# Fitting a helical minibinder to a surface of strands and loops

The site on the DUF4873 domain-containing protein from Streptomyces posed a problem of mixed chemistry. Hydrophobic side chains lay beside acidic loops and exposed backbone, so a partner had to cover nonpolar surface while satisfying the polar groups around it. A 74-residue minibinder faced this site with its first and fourth helices.

Target sequence: MTERFTYSGSATIGGVQLPNVRLQENAPDGGLRSWEGSARFSASDTPEGFPGDLEGPQSVLIELPDGRTGQVLVTSIGFNGAHWSVGLLGTGPAPK

Starting binder: SLRRDLRALARFLRKWAPEKAEEVERLLEEEPVDYDKIIEVAEEMVEEIEEAGRPGAASKAQDARNMIRAIRNN

This is the structural model for those sequences.
Amino acid sequence: MTERFTYSGSATIGGVQLPNVRLQENAPDGGLRSWEGSARFSASDTPEGFPGDLEGPQSVLIELPDGRTGQVLVTSIGFNGAHWSVGLLGTGPAPK
Amino acid sequence: SLRRDLRALARFLRKWAPEKAEEVERLLEEEPVDYDKIIEVAEEMVEEIEEAGRPGAASKAQDARNMIRAIRNN
Repeated sequence: MTERFTYSGSATIGGVQLPNVRLQENAPDGGLRSWEGSARFSASDTPEGFPGDLEGPQSVLIELPDGRTGQVLVTSIGFNGAHWSVGLLGTGPAPK
Repeated sequence: SLRRDLRALARFLRKWAPEKAEEVERLLEEEPVDYDKIIEVAEEMVEEIEEAGRPGAASKAQDARNMIRAIRNN
């Protein structure tokens, strides 16, 4: 059993630094390993440049503070009156 | 900041109402900034998105209303 990738912290996604990013890897039986994540932050913490052109059909680069990188699709961006929520789907190997 | 929040709103809706989103961003560059006018354009943007009726439009419009409401309550 290989260890599953997880991460919590800030990350730069498509050139925009987001706080409170959480990433996790899934290992479904009989399938390819996948990974996914989210970001959630208050309106007062909206990053400079957010949301930019993040929401769309193309994968973007995700960079972790320690230099690890990967590719993600931003699957959703929403706002509930107090917080932004961002959905993330890995489109290549997890940033290990 | 109100400017950052309105710019984020415009960019959030850019692909849904590109002309009005561009107008919001242009108005944010004026001196002095007329925030009442910008909020009016933002509300028109929401109406345009709802009237177009594209898949996902209702969800986008609701999120945009939540943003406008949050902006107004500050």

All structures and outcomes here were predicted, and none was measured. Every replacement was made in the binder, and each variant was compared with the baseline, the best design up to that point.

## 1. Asp5→Glu and Phe12→Ala

In the model, Asp5→Glu with Phe12→Ala appeared to leave the binder worse at binding. Asp5 had only grazed target Ala43, whereas Phe12 had rested against target Ile77 and Trp84. Losing that aromatic cover was a plausible cause, but the variant could not be placed reliably.

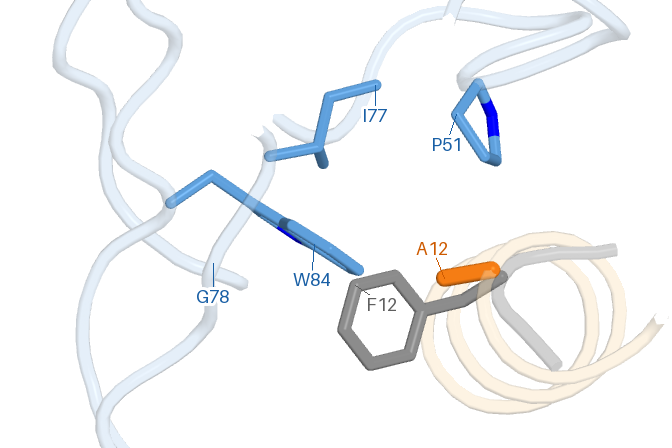
Phe12→Ala, with the old side chain gray, the new one orange, and target Pro51, Ile77, Gly78 and Trp84 blue. Each close-up shows one of several predicted models, with close polar atoms joined by dashes; the discussion ignores those that don't recur across predictions.

## 2. Arg4→Thr, Arg11→Leu and Asn66→Ile

With Arg4→Thr, Arg11→Leu and Asn66→Ile, predicted binding ended up far worse. Arg4 had hydrogen-bonded to the target backbone at Ser44 and Thr46, as Asn66 had at Phe79, while Arg11 had lain against target Pro51. No dependable pose emerged, perhaps because threonine lacks arginine's reach and isoleucine's side chain cannot hydrogen-bond.

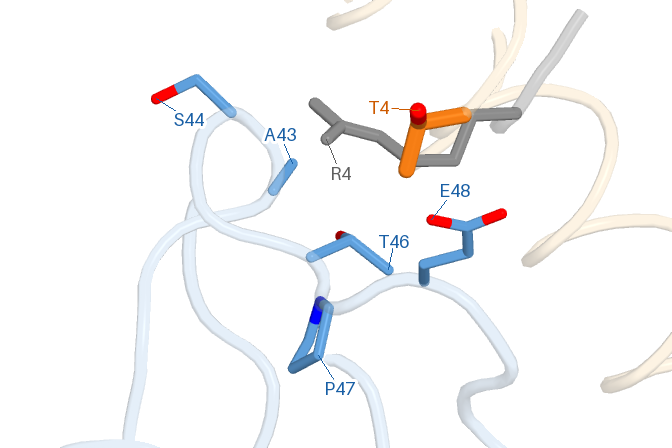
Arg4→Thr beside the target loop from Ala43 to Glu48.

## 3. Asp5→Glu

The Asp5→Glu variant was predicted to be far better able to bind, and it became the baseline. Longer by one methylene, glutamate settled against target Ala43. Binder Arg4 gained packing with target Pro47 and Glu48 and a salt bridge to the latter, although binder Asn66 left target Asn80. A closer fit along the loop probably accounted for the gain.

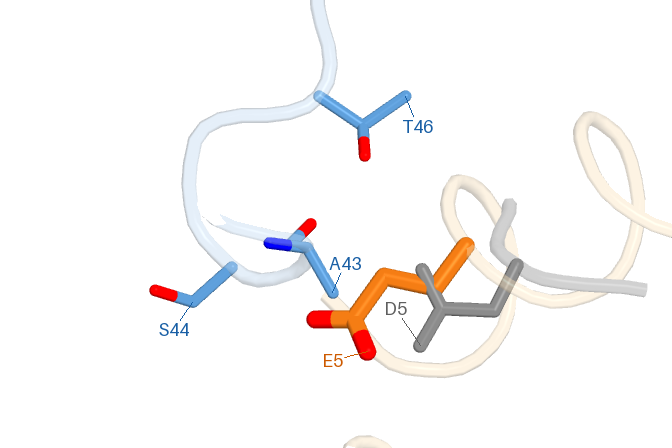
Asp5→Glu near target Ala43, Ser44 and Thr46.

## 4. Phe12→Tyr and Asp63→Tyr

As modelled, Phe12→Tyr with Asp63→Tyr left the binder much worse at binding. Phe12 had covered target Ile77, Gly78 and Trp84. Asp63 had sat against target Gly78 and Phe79, hydrogen-bonding to the latter's backbone. A bulky ring may not have fitted so near the strand, but the new geometry was uncertain.

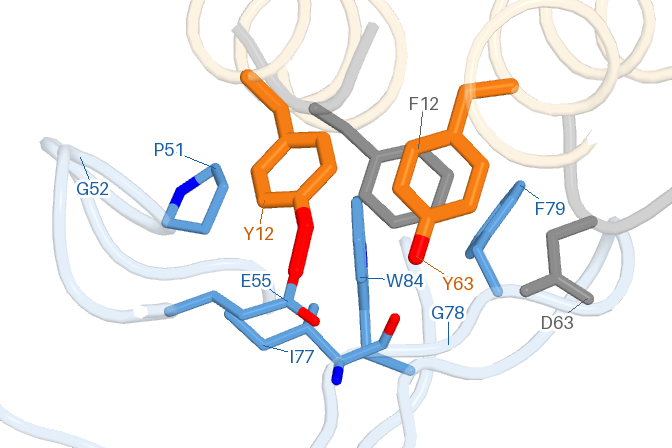
Phe12→Tyr and Asp63→Tyr with target residues including Ile77, Gly78, Phe79 and Trp84.

## 5. Asp63→Met and Met67→Ile

As for Asp63→Met with Met67→Ile, computed binding ended up far weaker. No reliable complex was found. Methionine could not be expected to reproduce Asp63's hydrogen bond, and branched isoleucine may have fitted target Phe79 and Trp84 less well than the flexible Met67 had.

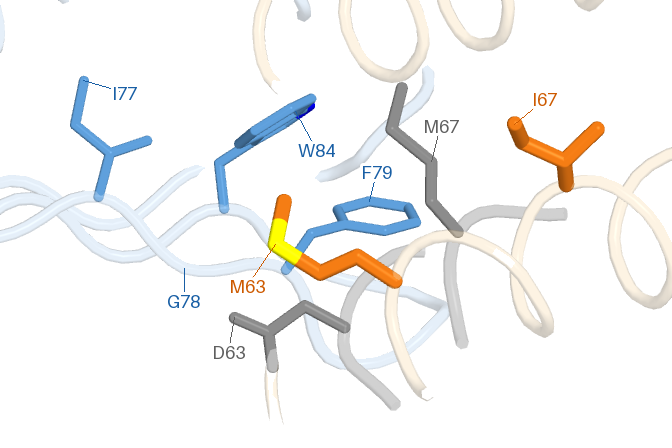
Asp63→Met and Met67→Ile near target Ile77, Gly78, Phe79 and Trp84.

## 6. Arg4→Thr, Arg11→Leu and Lys60→Trp

The variant carrying Arg4→Thr, Arg11→Leu and Lys60→Trp was expected to be far less able to bind. It gave up three positive charges, including the salt-bridge partners of target Glu48 (Arg4) and Glu55 (Lys60). That likely suited the acidic loops poorly, though the binder's placement remained unresolved.

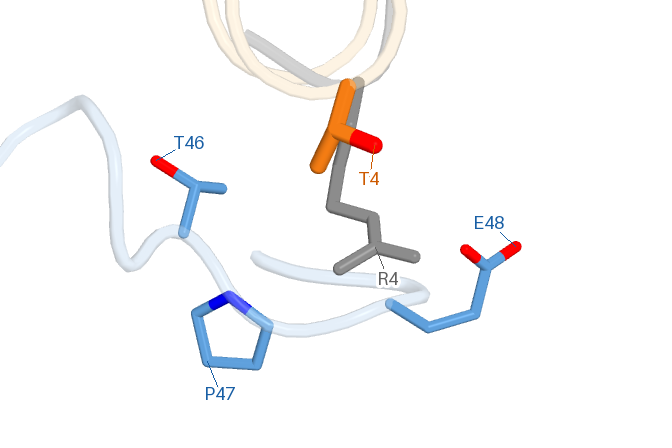
Arg4→Thr, overlaid on the baseline pose, near target Thr46, Pro47 and Glu48.

## 7. Arg4→Val, Ala8→Met and Asn74→Gly

In the model, Arg4→Val, Ala8→Met and Asn74→Gly appeared to weaken binding greatly. Valine could not supply Arg4's polar links to the target, and methionine added bulk where Ala8 had met target Phe50. Asn74 had merely brushed target Ser44, so the first two replacements seemed likelier causes, but there was no trustworthy pose to check.

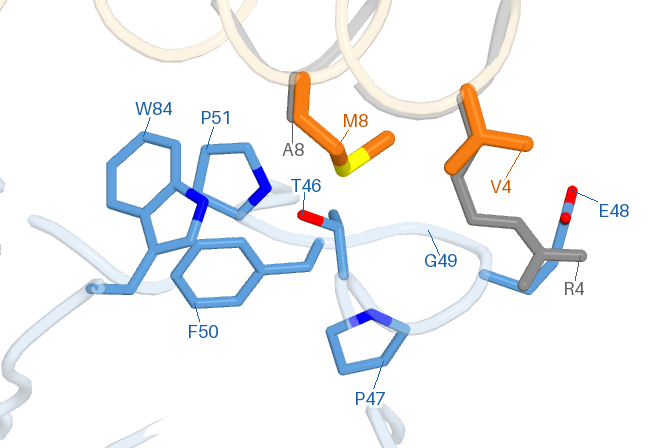
Ala8→Met and Arg4→Val, overlaid on the baseline pose, near target Thr46 to Pro51 and Trp84.

## 8. Ala8→Trp, Arg11→Phe and Met67→Ala

With Ala8→Trp, Arg11→Phe and Met67→Ala, predicted binding fell steeply. Large rings replaced the side chains that had touched target Phe50 and Pro51, while the one covering target Phe79 and Trp84 shrank to a methyl group. The arrangement was uncertain, but crowding at helix 1 and a gap at helix 4 were both possible.

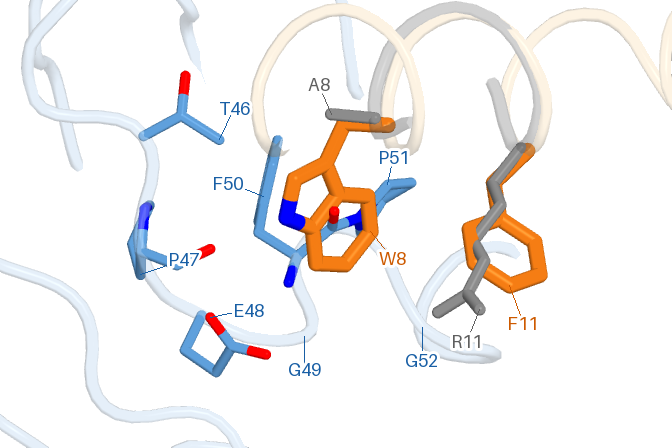
Ala8→Trp and Arg11→Phe, overlaid on the baseline pose, along target Thr46 to Gly52.

## 9. Leu9→Phe

The Leu9→Phe variant was predicted to be about as able to bind as the baseline, and it was not kept. Neither side chain made steady contact with the target, which probably explained the indifference. Binder Phe12 lost its contact with target Gly78 at no evident cost.

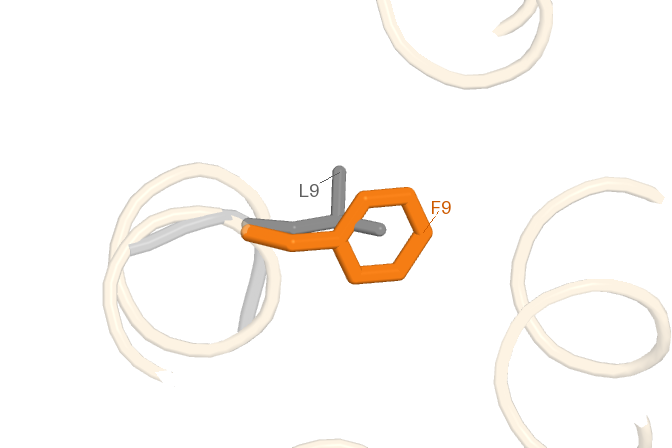
Leu9→Phe, with no target residue close enough to be drawn.

## 10. Ala8→Ile

As modelled, Ala8→Ile left the binder far worse at binding. Isoleucine exchanged alanine's contact with target Phe50 for Thr46 and Trp84. Although binder Asn66 regained target Asn80, Arg4 no longer packed against target Pro47 and Glu48, nor Glu5 against target Ala43. The larger side chain may have disturbed the seating of helix 1 on the loop.

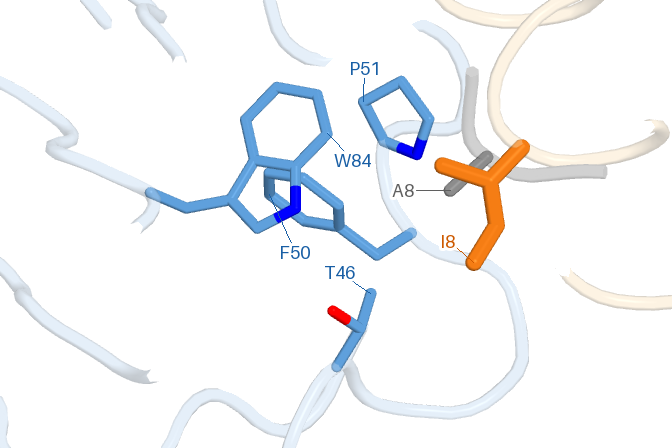
Ala8→Ile among target Thr46, Phe50, Pro51 and Trp84.

## 11. Glu5→Thr

As for Glu5→Thr, computed binding ended up much worse. Glu5 had leaned on target Ala43, whereas the threonine variant gave no dependable pose. Since the short aspartate had also been inferior, reach seemed to matter here, possibly together with charge.

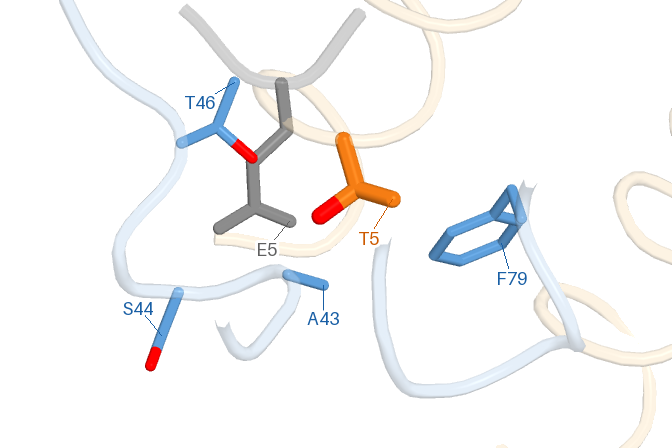
Glu5→Thr near target Ala43, Ser44, Thr46 and Phe79.

## 12. Phe12→Tyr, Leu13→Met and Gly56→Asp

The variant with Phe12→Tyr, Leu13→Met and Gly56→Asp was expected to be far less able to bind. Tyr12 stayed on target Ile77 and Trp84 but left Gly78, and both it and binder Lys60 hydrogen-bonded to the Ile77 backbone. Binder Arg4 parted from target Pro47, and binder Ala70 from target Phe79. Positions 13 and 56 had no lasting target contact before or after, and these mixed changes did not explain so large a decline.

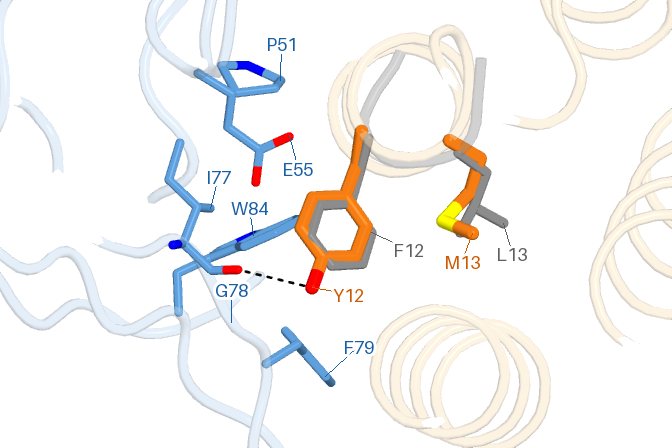
Phe12→Tyr and Leu13→Met with target residues including Pro51, Ile77 and Trp84.

## 13. Leu9→Phe, Lys15→Arg and Ala42→Leu

In the model, Leu9→Phe, Lys15→Arg and Ala42→Leu appeared to improve binding, and all three entered the baseline. This time Phe9 reached target Phe79 and Trp84. Arg15 hydrogen-bonded to the backbone of target Glu55, which lysine had only skimmed, while position 42 in helix 3 stayed out of the interface.

Binder Arg4 and Arg11 gained hydrogen bonds to the target backbone at Ser44 and Phe50, respectively, and Phe12 met target Pro51. Arg4, however, lost target Pro47 and Glu48, salt bridge included. Because Leu9→Phe alone had been neutral, the gain presumably needed at least one of its companions.

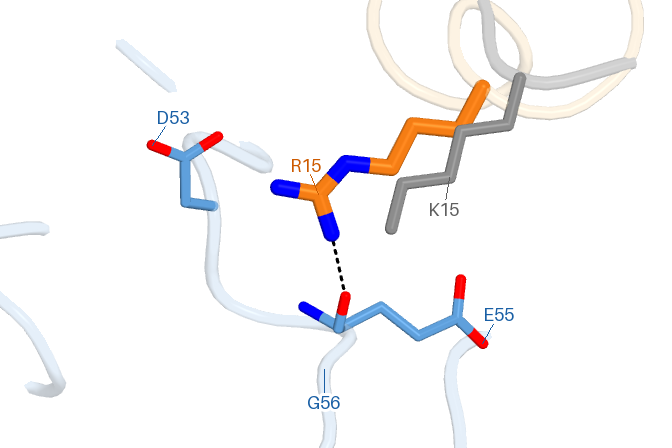
Lys15→Arg near target Asp53, Glu55 and Gly56.

## 14. Ala8→Val and Phe12→Tyr

With Ala8→Val and Phe12→Tyr, predicted binding ended up better, and both were carried forward. Ala8 had by now made only glancing contacts, whereas valine nestled against target Thr46, Phe50 and Trp84. Tyr12 retained the ring's contacts and added a hydrogen bond to the backbone of target Ile77, while Arg4 lost its bond to target Ser44. Valine may have filled a space that isoleucine overfilled, although the two were tried on different baselines.

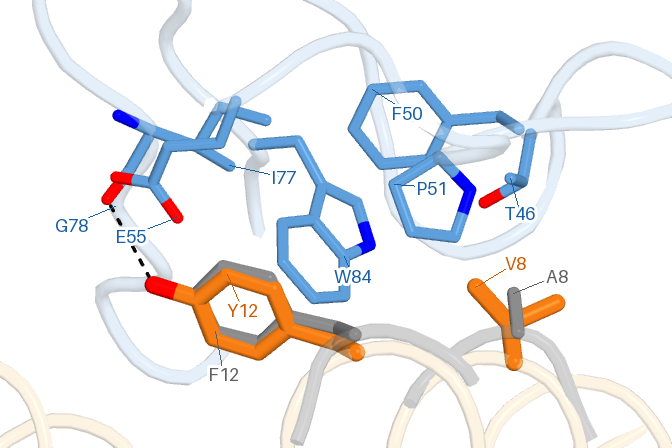
Phe12→Tyr and Ala8→Val with target residues including Thr46, Phe50, Ile77 and Trp84.

## 15. Tyr12→Phe, Glu31→Gly and Lys37→Glu

The variant with Tyr12→Phe, Glu31→Gly and Lys37→Glu was predicted to bind about as well as before, and the baseline stood. Phenylalanine kept target Ile77 and Trp84 but gave up Pro51 and the hydrogen bond. Positions 31 and 37 lay outside the interface. Unless those replacements masked a loss, the hydroxyl added little, which hinted that Val8 had mattered more in the preceding gain.

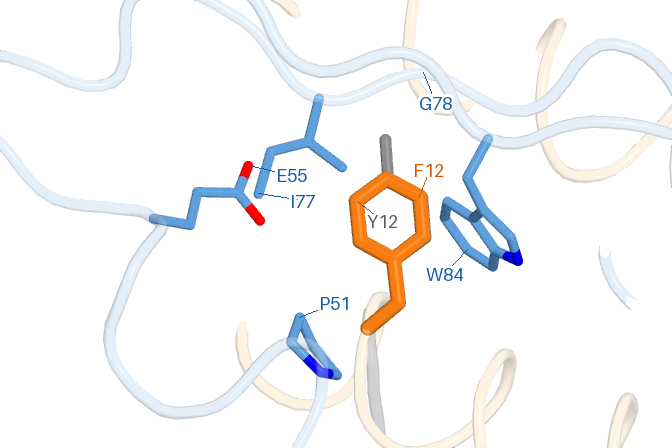
Tyr12→Phe near target Pro51, Glu55, Ile77, Gly78 and Trp84.

## 16. Arg4→Leu, Arg15→Tyr and Lys60→Trp

As modelled, Arg4→Leu, Arg15→Tyr and Lys60→Trp left the binder far worse at binding. In the baseline, Arg4 had hydrogen-bonded to the backbone of target Thr46, and Arg15 and Lys60 had formed salt bridges with target Asp53 and Glu55. The variant could not be positioned with confidence, but lost charge pairing was a likely cause.

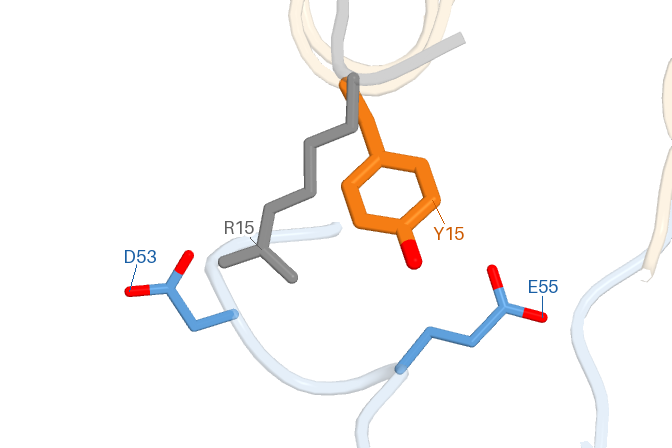
Arg15→Tyr, overlaid on the baseline pose, beside target Asp53 and Glu55.

## What the predictions favored

The best design was variant 14, predicted to bind far better than the start and modelled with a confident interface. It carried Asp5→Glu, Ala8→Val, Leu9→Phe, Phe12→Tyr, Lys15→Arg and Ala42→Leu.

Final binder: SLRRELRVFARYLRRWAPEKAEEVERLLEEEPVDYDKIIEVLEEMVEEIEEAGRPGAASKAQDARNMIRAIRNN

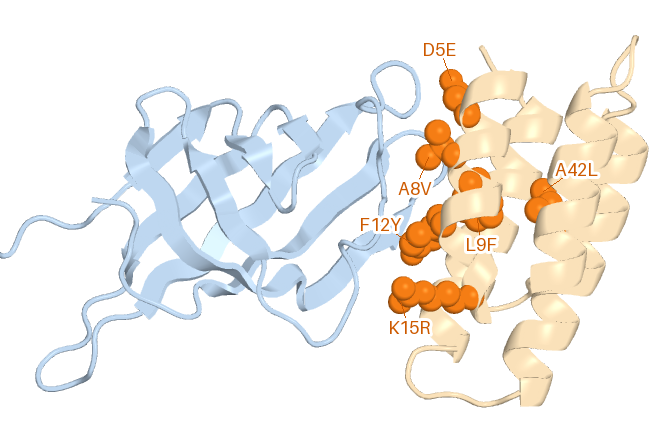
The final complex, with the target pale blue, the binder pale orange, and side chains that differ from the start as orange spheres.

The predictions favored a nonpolar center on helix 1: a compact valine at position 8 against target Phe50 and Trp84, and phenylalanine or tyrosine at 12 over target Ile77 and Trp84. Phe9 joined this cluster only alongside other replacements. At the rim they favored glutamate at 5 reaching target Ala43, the clearest single gain, with arginine at 4 bonding to loop backbone and positive charges at 15 and 60 facing target Asp53 and Glu55. On helix 4, polar Asp63 and Asn66 held the backbone of target Phe79, and flexible Met67 lay against the same residue.

The predictions disfavored shorter side chains at 5 and, where tried, anything larger than valine at 8. They also argued against removing the ring at 12, neutralizing the basic residues or replacing the helix 4 contacts, although these cautions rested on variants with several replacements at once.